How can a small helical protein cover a surface where greasy side chains lie among tyrosines and charged groups? This site on large ribosomal subunit protein uL23 poses that problem, since burying nonpolar surface pays only if nearby polar atoms keep water or find new partners.

Target sequence: MKALSPYEIVQVPVYSEKADRLRETQNWYTFRVHPAANKIQIRQAVEQIFGVKVEKVRVIRMKPKPRGRMWRRGRRGSKPAWKKALVKLQAGQKIDILQV

Starting binder, 94 residues: SEEDEKIFKKAEELIEKIKEAIEELVEEIKDDGEDKREKYEELIEEFKQILKELQERAEEIKKKGKYRFAYSLMLFLLFIRKYFEYKVEEIEDQ

Predicted structure:
Amino acid sequence: MKALSPYEIVQVPVYSEKADRLRETQNWYTFRVHPAANKIQIRQAVEQIFGVKVEKVRVIRMKPKPRGRMWRRGRRGSKPAWKKALVKLQAGQKIDILQV
Amino acid sequence: SEEDEKIFKKAEELIEKIKEAIEELVEEIKDDGEDKREKYEELIEEFKQILKELQERAEEIKKKGKYRFAYSLMLFLLFIRKYFEYKVEEIEDQ
């Protein structure tokens, strides 16, 4: 398969206080996305998965980070690099979480 | 707030619904051929791990009273349910 499905493009929502604040105050949603995905693919995937209209997409390449030593005695690793997408929904739109 | 706690309760319910859907899939594949069962088993293991992490996150929210995170938890669960359904359909179409 050479084309990426929407669920291969948008991998998971980012779960953090910063991401939550951006969503709540500025209508920016934060996702982890496929490293090869571009802004157009990301926009289309989010619109298809959640049934919303996207105003703007920003892409940020996240660098690997060292892991804490307490969790891996005698071994050091780093958190893998990943791509973050900030997706701003059009005014008046939100992902309706209560319609499960 | 009260709305956040309501969202959190729905998130706990959705966690249980996803868990039940996984268990139903486990039961359904017992009679499948080995090739199809292997694909489903990989999917099931992936989703069991995801759900375990989300349940731990939910327990932390409840223990610490950090219900402001309920919206983000629910968003994650909604995505996971949609993703699970997509992956099951993908296997069925092959």

Every structure and binding effect described here is a computational prediction, not a measurement. Each trial makes substitutions in the incumbent, the best binder so far, and is compared with it. Residues belong to the binder unless labelled as the target's.

## Trial 1

Q: What does R57Q/R68E/L75Y do to binding strength?

A: Predicted binding weakens, so the incumbent stays. Originally, R57 rests against target Y15, R68 forms a salt bridge with target E17, and L75 sits among target P13, Y29, F50, I95 and I97. The variant cannot be placed reliably. Charge repulsion and crowding are plausible causes, but neither is isolated.

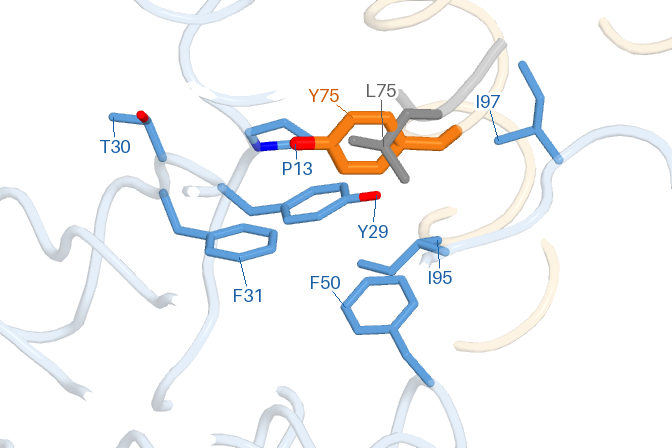
L75Y among target P13, Y29, F50 and I95, with the old side chain gray, the new one orange and target residues blue. Throughout, dashed lines are the polar contacts of just the one model drawn; a bond that most other predictions lack is treated as absent in the text.

## Trial 2

Q: Does F69Y outperform the incumbent?

A: No, predicted performance is on par, and it is not kept. On helix 3, F69 lies against target Y15 and E17, whereas tyrosine meets target D20, apparently an even trade.

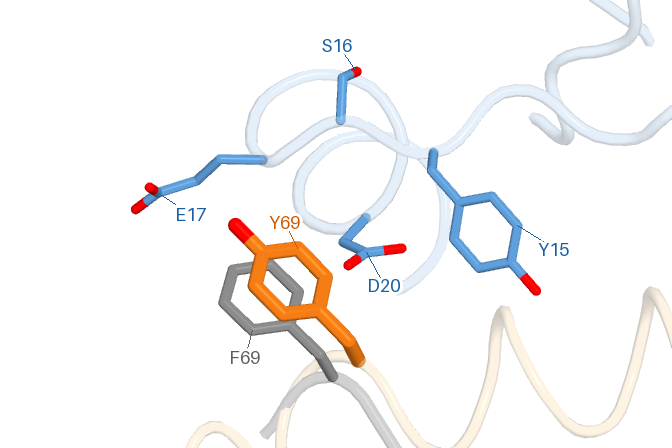
F69Y beside target Y15, S16, E17 and D20.

## Trial 3

Q: Might L73M make this a weaker binder?

A: It is predicted to be equivalent, and leucine stays. L73 only grazes target Y15. Methionine makes fuller contact, but Y86 loses its hydrogen bond and packing with target S5, perhaps cancelling the benefit.

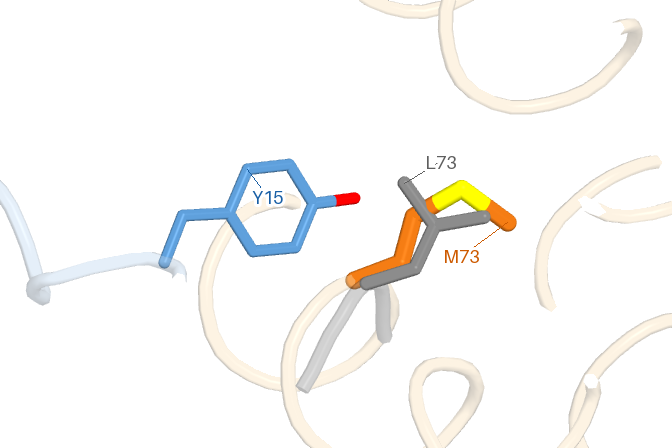
L73M beside target Y15.

## Trial 4

Q: How does Y71W/L73F/R81N affect binding?

A: Predicted strength is essentially unaffected, and the incumbent stands. Tryptophan preserves packing with target R23, Y29 and I97 but gives up tyrosine's hydrogen bonds to target Y29 and the target I95 backbone. F73 still only brushes target Y15, and N81 lets go of target V100. The lost contacts may be dispensable.

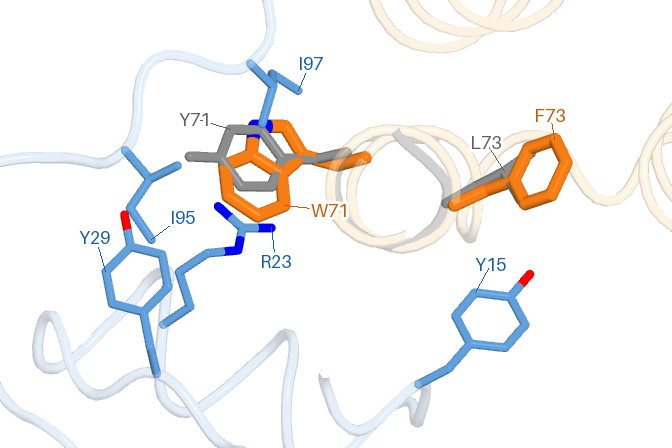
Y71W/L73F with target Y15, R23, Y29, I95 and I97.

## Trial 5

Q: Is it fair to say that F76S outperforms the incumbent?

A: Yes, it is predicted to bind better and becomes the incumbent. Phenylalanine leans on target V12, while serine scarcely reaches target P13. Contacts alone do not explain the gain, though removing a bulky ring may let helix 3 settle against the target's strand.

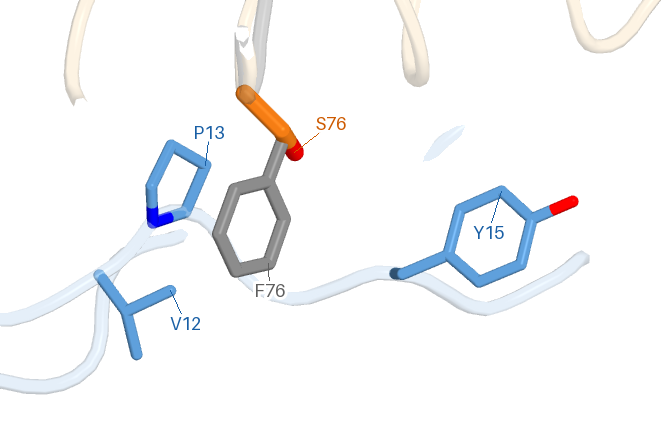
F76S near target V12, P13 and Y15.

## Trial 6

Q: Would L75F weaken binding?

A: Yes, predicted binding is weaker, so leucine remains. L75 nestles among target P13, Y29, F50 and I95, and with phenylalanine no dependable binding arrangement emerges. Both side chains are hydrophobic, which suggests that this pocket also selects for size and shape.

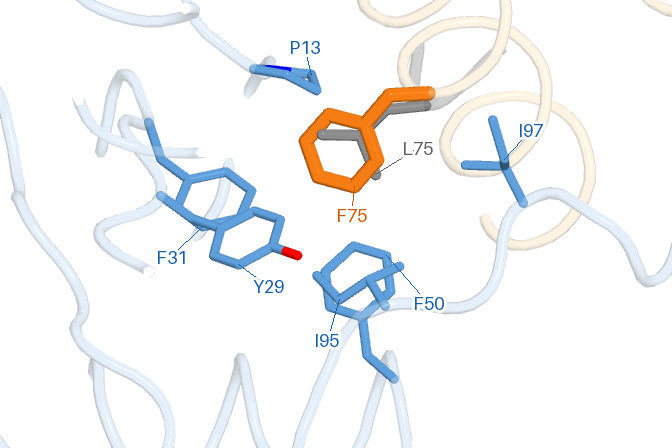
L75F among target P13, Y29, F31, F50, I95 and I97.

## Trial 7

Q: What is the impact of Y71H/S72T/V88I?

A: Predicted binding strength rises greatly, and all three are carried forward. Histidine replaces tyrosine's hydrogen bonds with one to target R23. Threonine gives up serine's hydrogen bond to target D20 and touches target P13 as well as Y15. Position 88 makes no lasting target contact either way.

Meanwhile, L75 reaches target F31, R68 packs against target E17, and S76 gains a hydrogen bond to target Y15. The helix seems better seated, although no single substitution can take the credit.

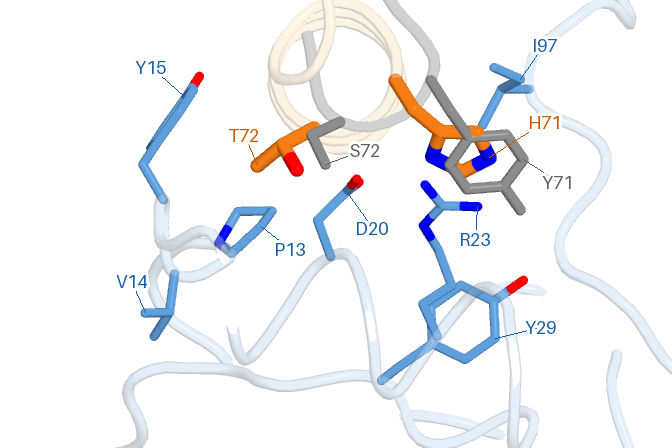
Y71H/S72T with target P13, Y15, D20, R23, Y29 and I97.

## Trial 8

Q: Does K82R bind better than the incumbent?

A: No, it is predicted to underperform and is dropped. Lysine lies along target Y7 and I49. Arginine keeps the former contact but exchanges the latter for a backbone hydrogen bond, which may not repay the lost nonpolar packing.

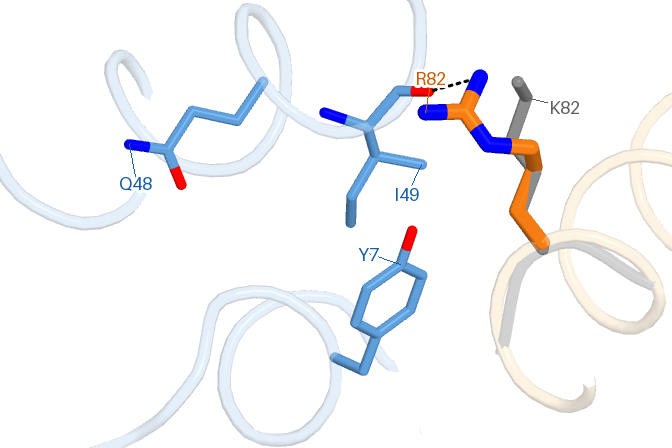
K82R beside target Y7, Q48 and I49.

## Trial 9

Q: Is S76Y a weaker binder?

A: Yes, it is predicted to be far weaker, so serine stays. Tyrosine still touches target P13 and bonds to its backbone, but the hydrogen bond to target Y15 disappears. The binder shifts, separating I7, K10 and R57 from target I97, L98 and Y15, respectively. Together with trial 5, this suggests little room for a ring here.

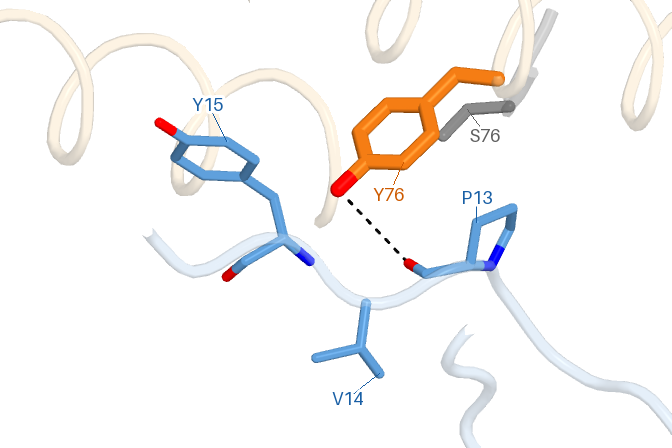
S76Y near target P13, V14 and Y15.

## Trial 10

Q: What happens to binding strength with R68E?

A: It falls sharply in the prediction, and arginine is retained. Here R68 touches target E17 and forms a salt bridge with target D20, despite nearby target R21. Glutamate loses that pairing and puts negative charge beside target E17, so repulsion is a likely cause.

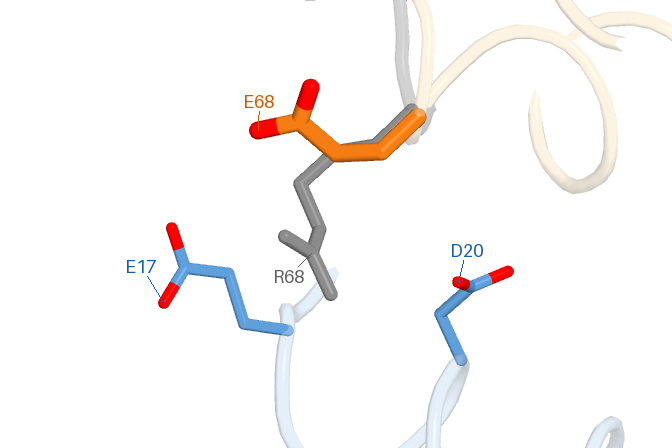
R68E beside target E17 and D20.

## Trial 11

Q: Does F79Y improve on the incumbent?

A: No, computed binding is about level, and the incumbent holds. Both rings contact target Y7, V10, Q11, I49 and F50. The hydroxyl adds hydrogen bonds to the backbone of target Y7 and V10, perhaps only repaying the cost of leaving water.

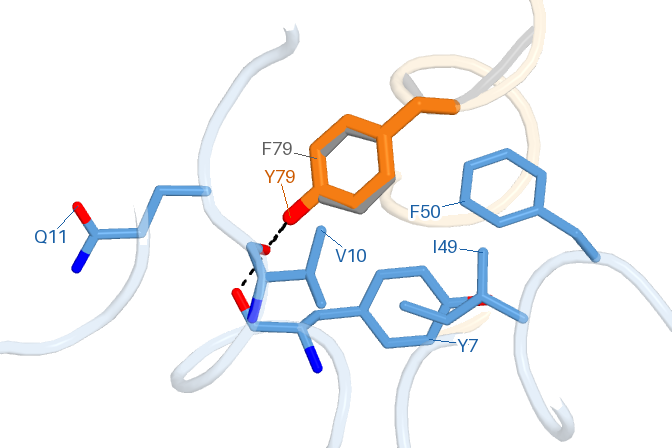
F79Y among target Y7, V10, Q11, I49 and F50.

## Trial 12

Q: Might L75N/R81Y/K82R weaken the binder?

A: Yes, predicted binding is much weaker, and the set is discarded. In the incumbent, L75 fills the hydrophobic pocket, R81 packs and hydrogen-bonds with target V100, and K82 meets target Y7 and I49. The variant has no trustworthy placement. Polar asparagine probably suits that pocket poorly, but K82R is already unfavorable alone, so the blame cannot be apportioned.

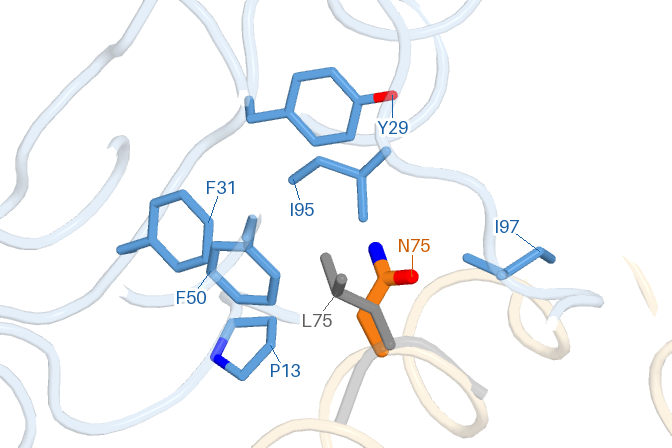
L75N, overlaid on the earlier design's pose, among target P13, Y29, F31, F50, I95 and I97.

## Trial 13

Q: How does R57M change binding strength?

A: Predicted strength decreases, so arginine stays. Both side chains reach target Y15 from helix 2, but with methionine, S76 loses its hydrogen bond to that tyrosine. R68 and T72 also lose packing with target E17 and P13, respectively, suggesting an indirect cost.

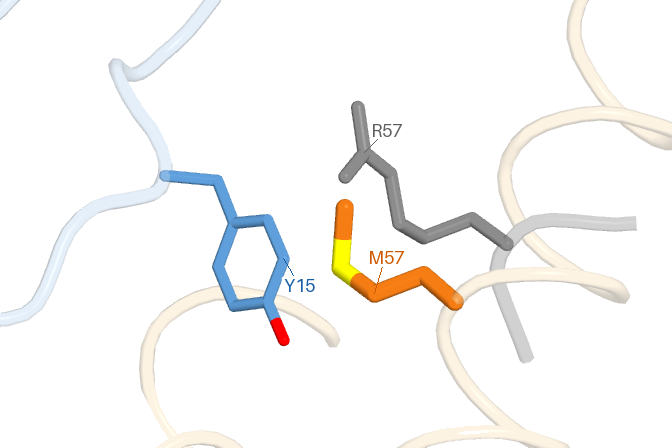
R57M beside target Y15.

## Trial 14

Q: Does E13K/F79L/Y83K outperform the incumbent?

A: Yes, it is predicted to bind better and takes over. Leucine retains contact with target Y7, V10 and I49 while releasing target Q11 and F50. K83 rests on target Y7 as tyrosine does, and position 13 has no stable target contact before or after. The contacts offer no clear explanation, and the three effects cannot be separated.

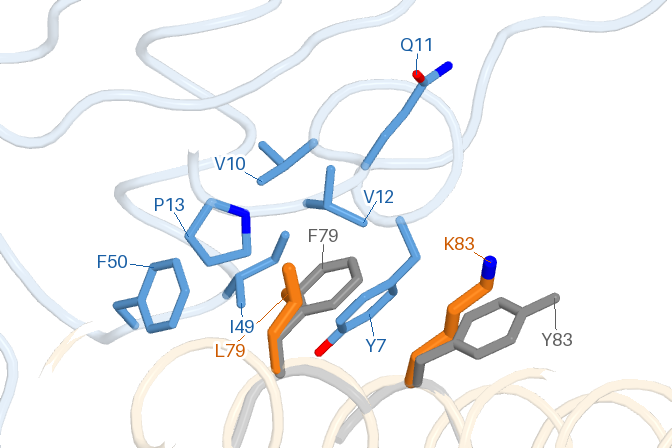
F79L/Y83K with target Y7, V10, Q11, I49 and F50.

## Trial 15

Q: Would L54F make a weaker binder?

A: Yes, modelled binding weakens, and leucine is kept. Either residue only skims target Y15 from helix 2. With phenylalanine, I61 and L73 gain contact with that tyrosine while S76 loses its hydrogen bond to it. As in trial 13, that loss may matter.

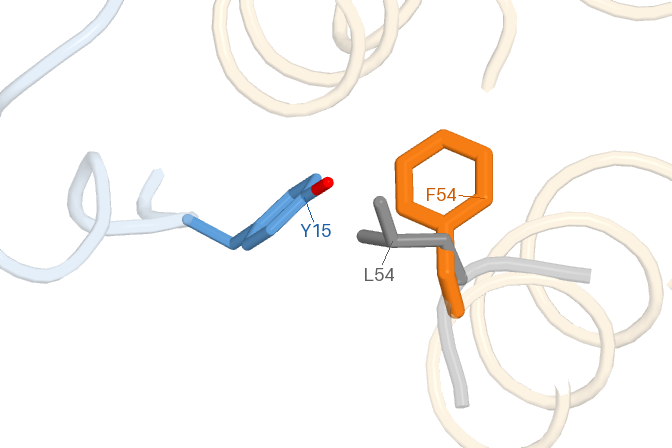
L54F near target Y15.

## Trial 16

Q: What effect does R57V/F69L/H71V have?

A: Predicted binding is about unchanged, so the incumbent remains. V57 still meets target Y15, while L69 leaves it but keeps target S16 and E17. V71 touches target R23 and I97 without histidine's hydrogen bond. R68 switches its salt bridging from target E17 to target D20 and E24, possibly compensating.

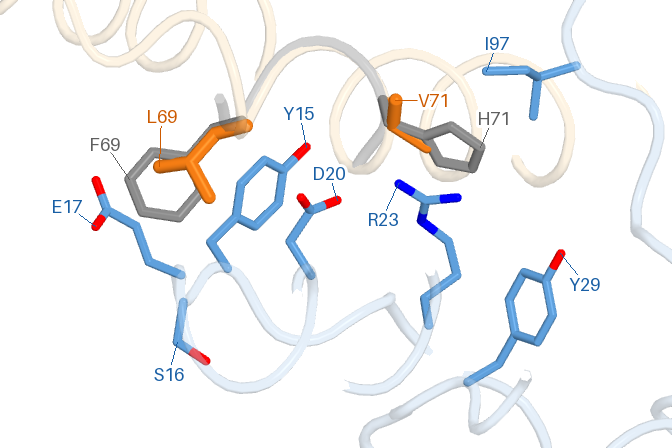
F69L/H71V with target Y15, S16, E17, R23 and I97.

## What the target favors

The best design carries E13K/Y71H/S72T/F76S/F79L/Y83K/V88I. It is predicted to bind far better than the start, with a confidently modelled interface.

Final sequence: SEEDEKIFKKAEKLIEKIKEAIEELVEEIKDDGEDKREKYEELIEEFKQILKELQERAEEIKKKGKYRFAHTLMLSLLLIRKKFEYKIEEIEDQ

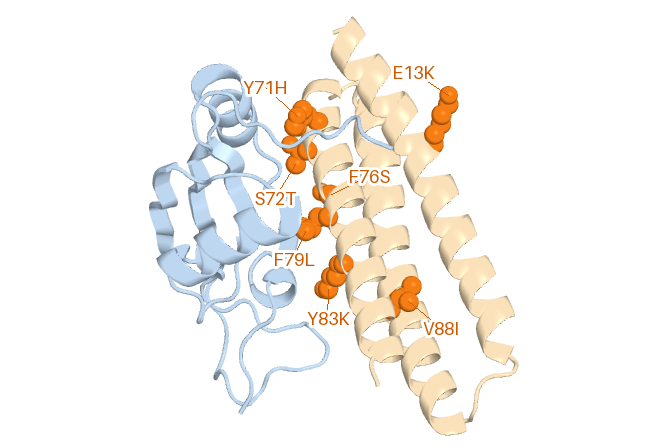
The final complex, with the target pale blue, the binder pale orange and side chains that differ from the start as orange spheres.

The predictions favor an interface carried by helix 3, with leucine at 75 in the pocket formed by target P13, Y29, F31, F50, I95 and I97. They favor a small serine at 76 that can hydrogen-bond to target Y15, with L54 and R57 nearby. Arginine suits 68, facing the target's acidic residues, and lysine suits 82, along target Y7 and I49.

Positions 69, 71, 73 and 79 appear more tolerant, with position 79 accepting either a ring or leucine against target Y7, V10 and I49. H71, T72, L79 and K83 belong to the favored design, though each is supported only as part of a combination.

The predictions argue against aromatic rings at 54, 75 and 76, negative charge at 68, methionine at 57, arginine at 82 and probably a polar residue at 75. An added hydrogen bond is not enough on its own to improve predicted binding.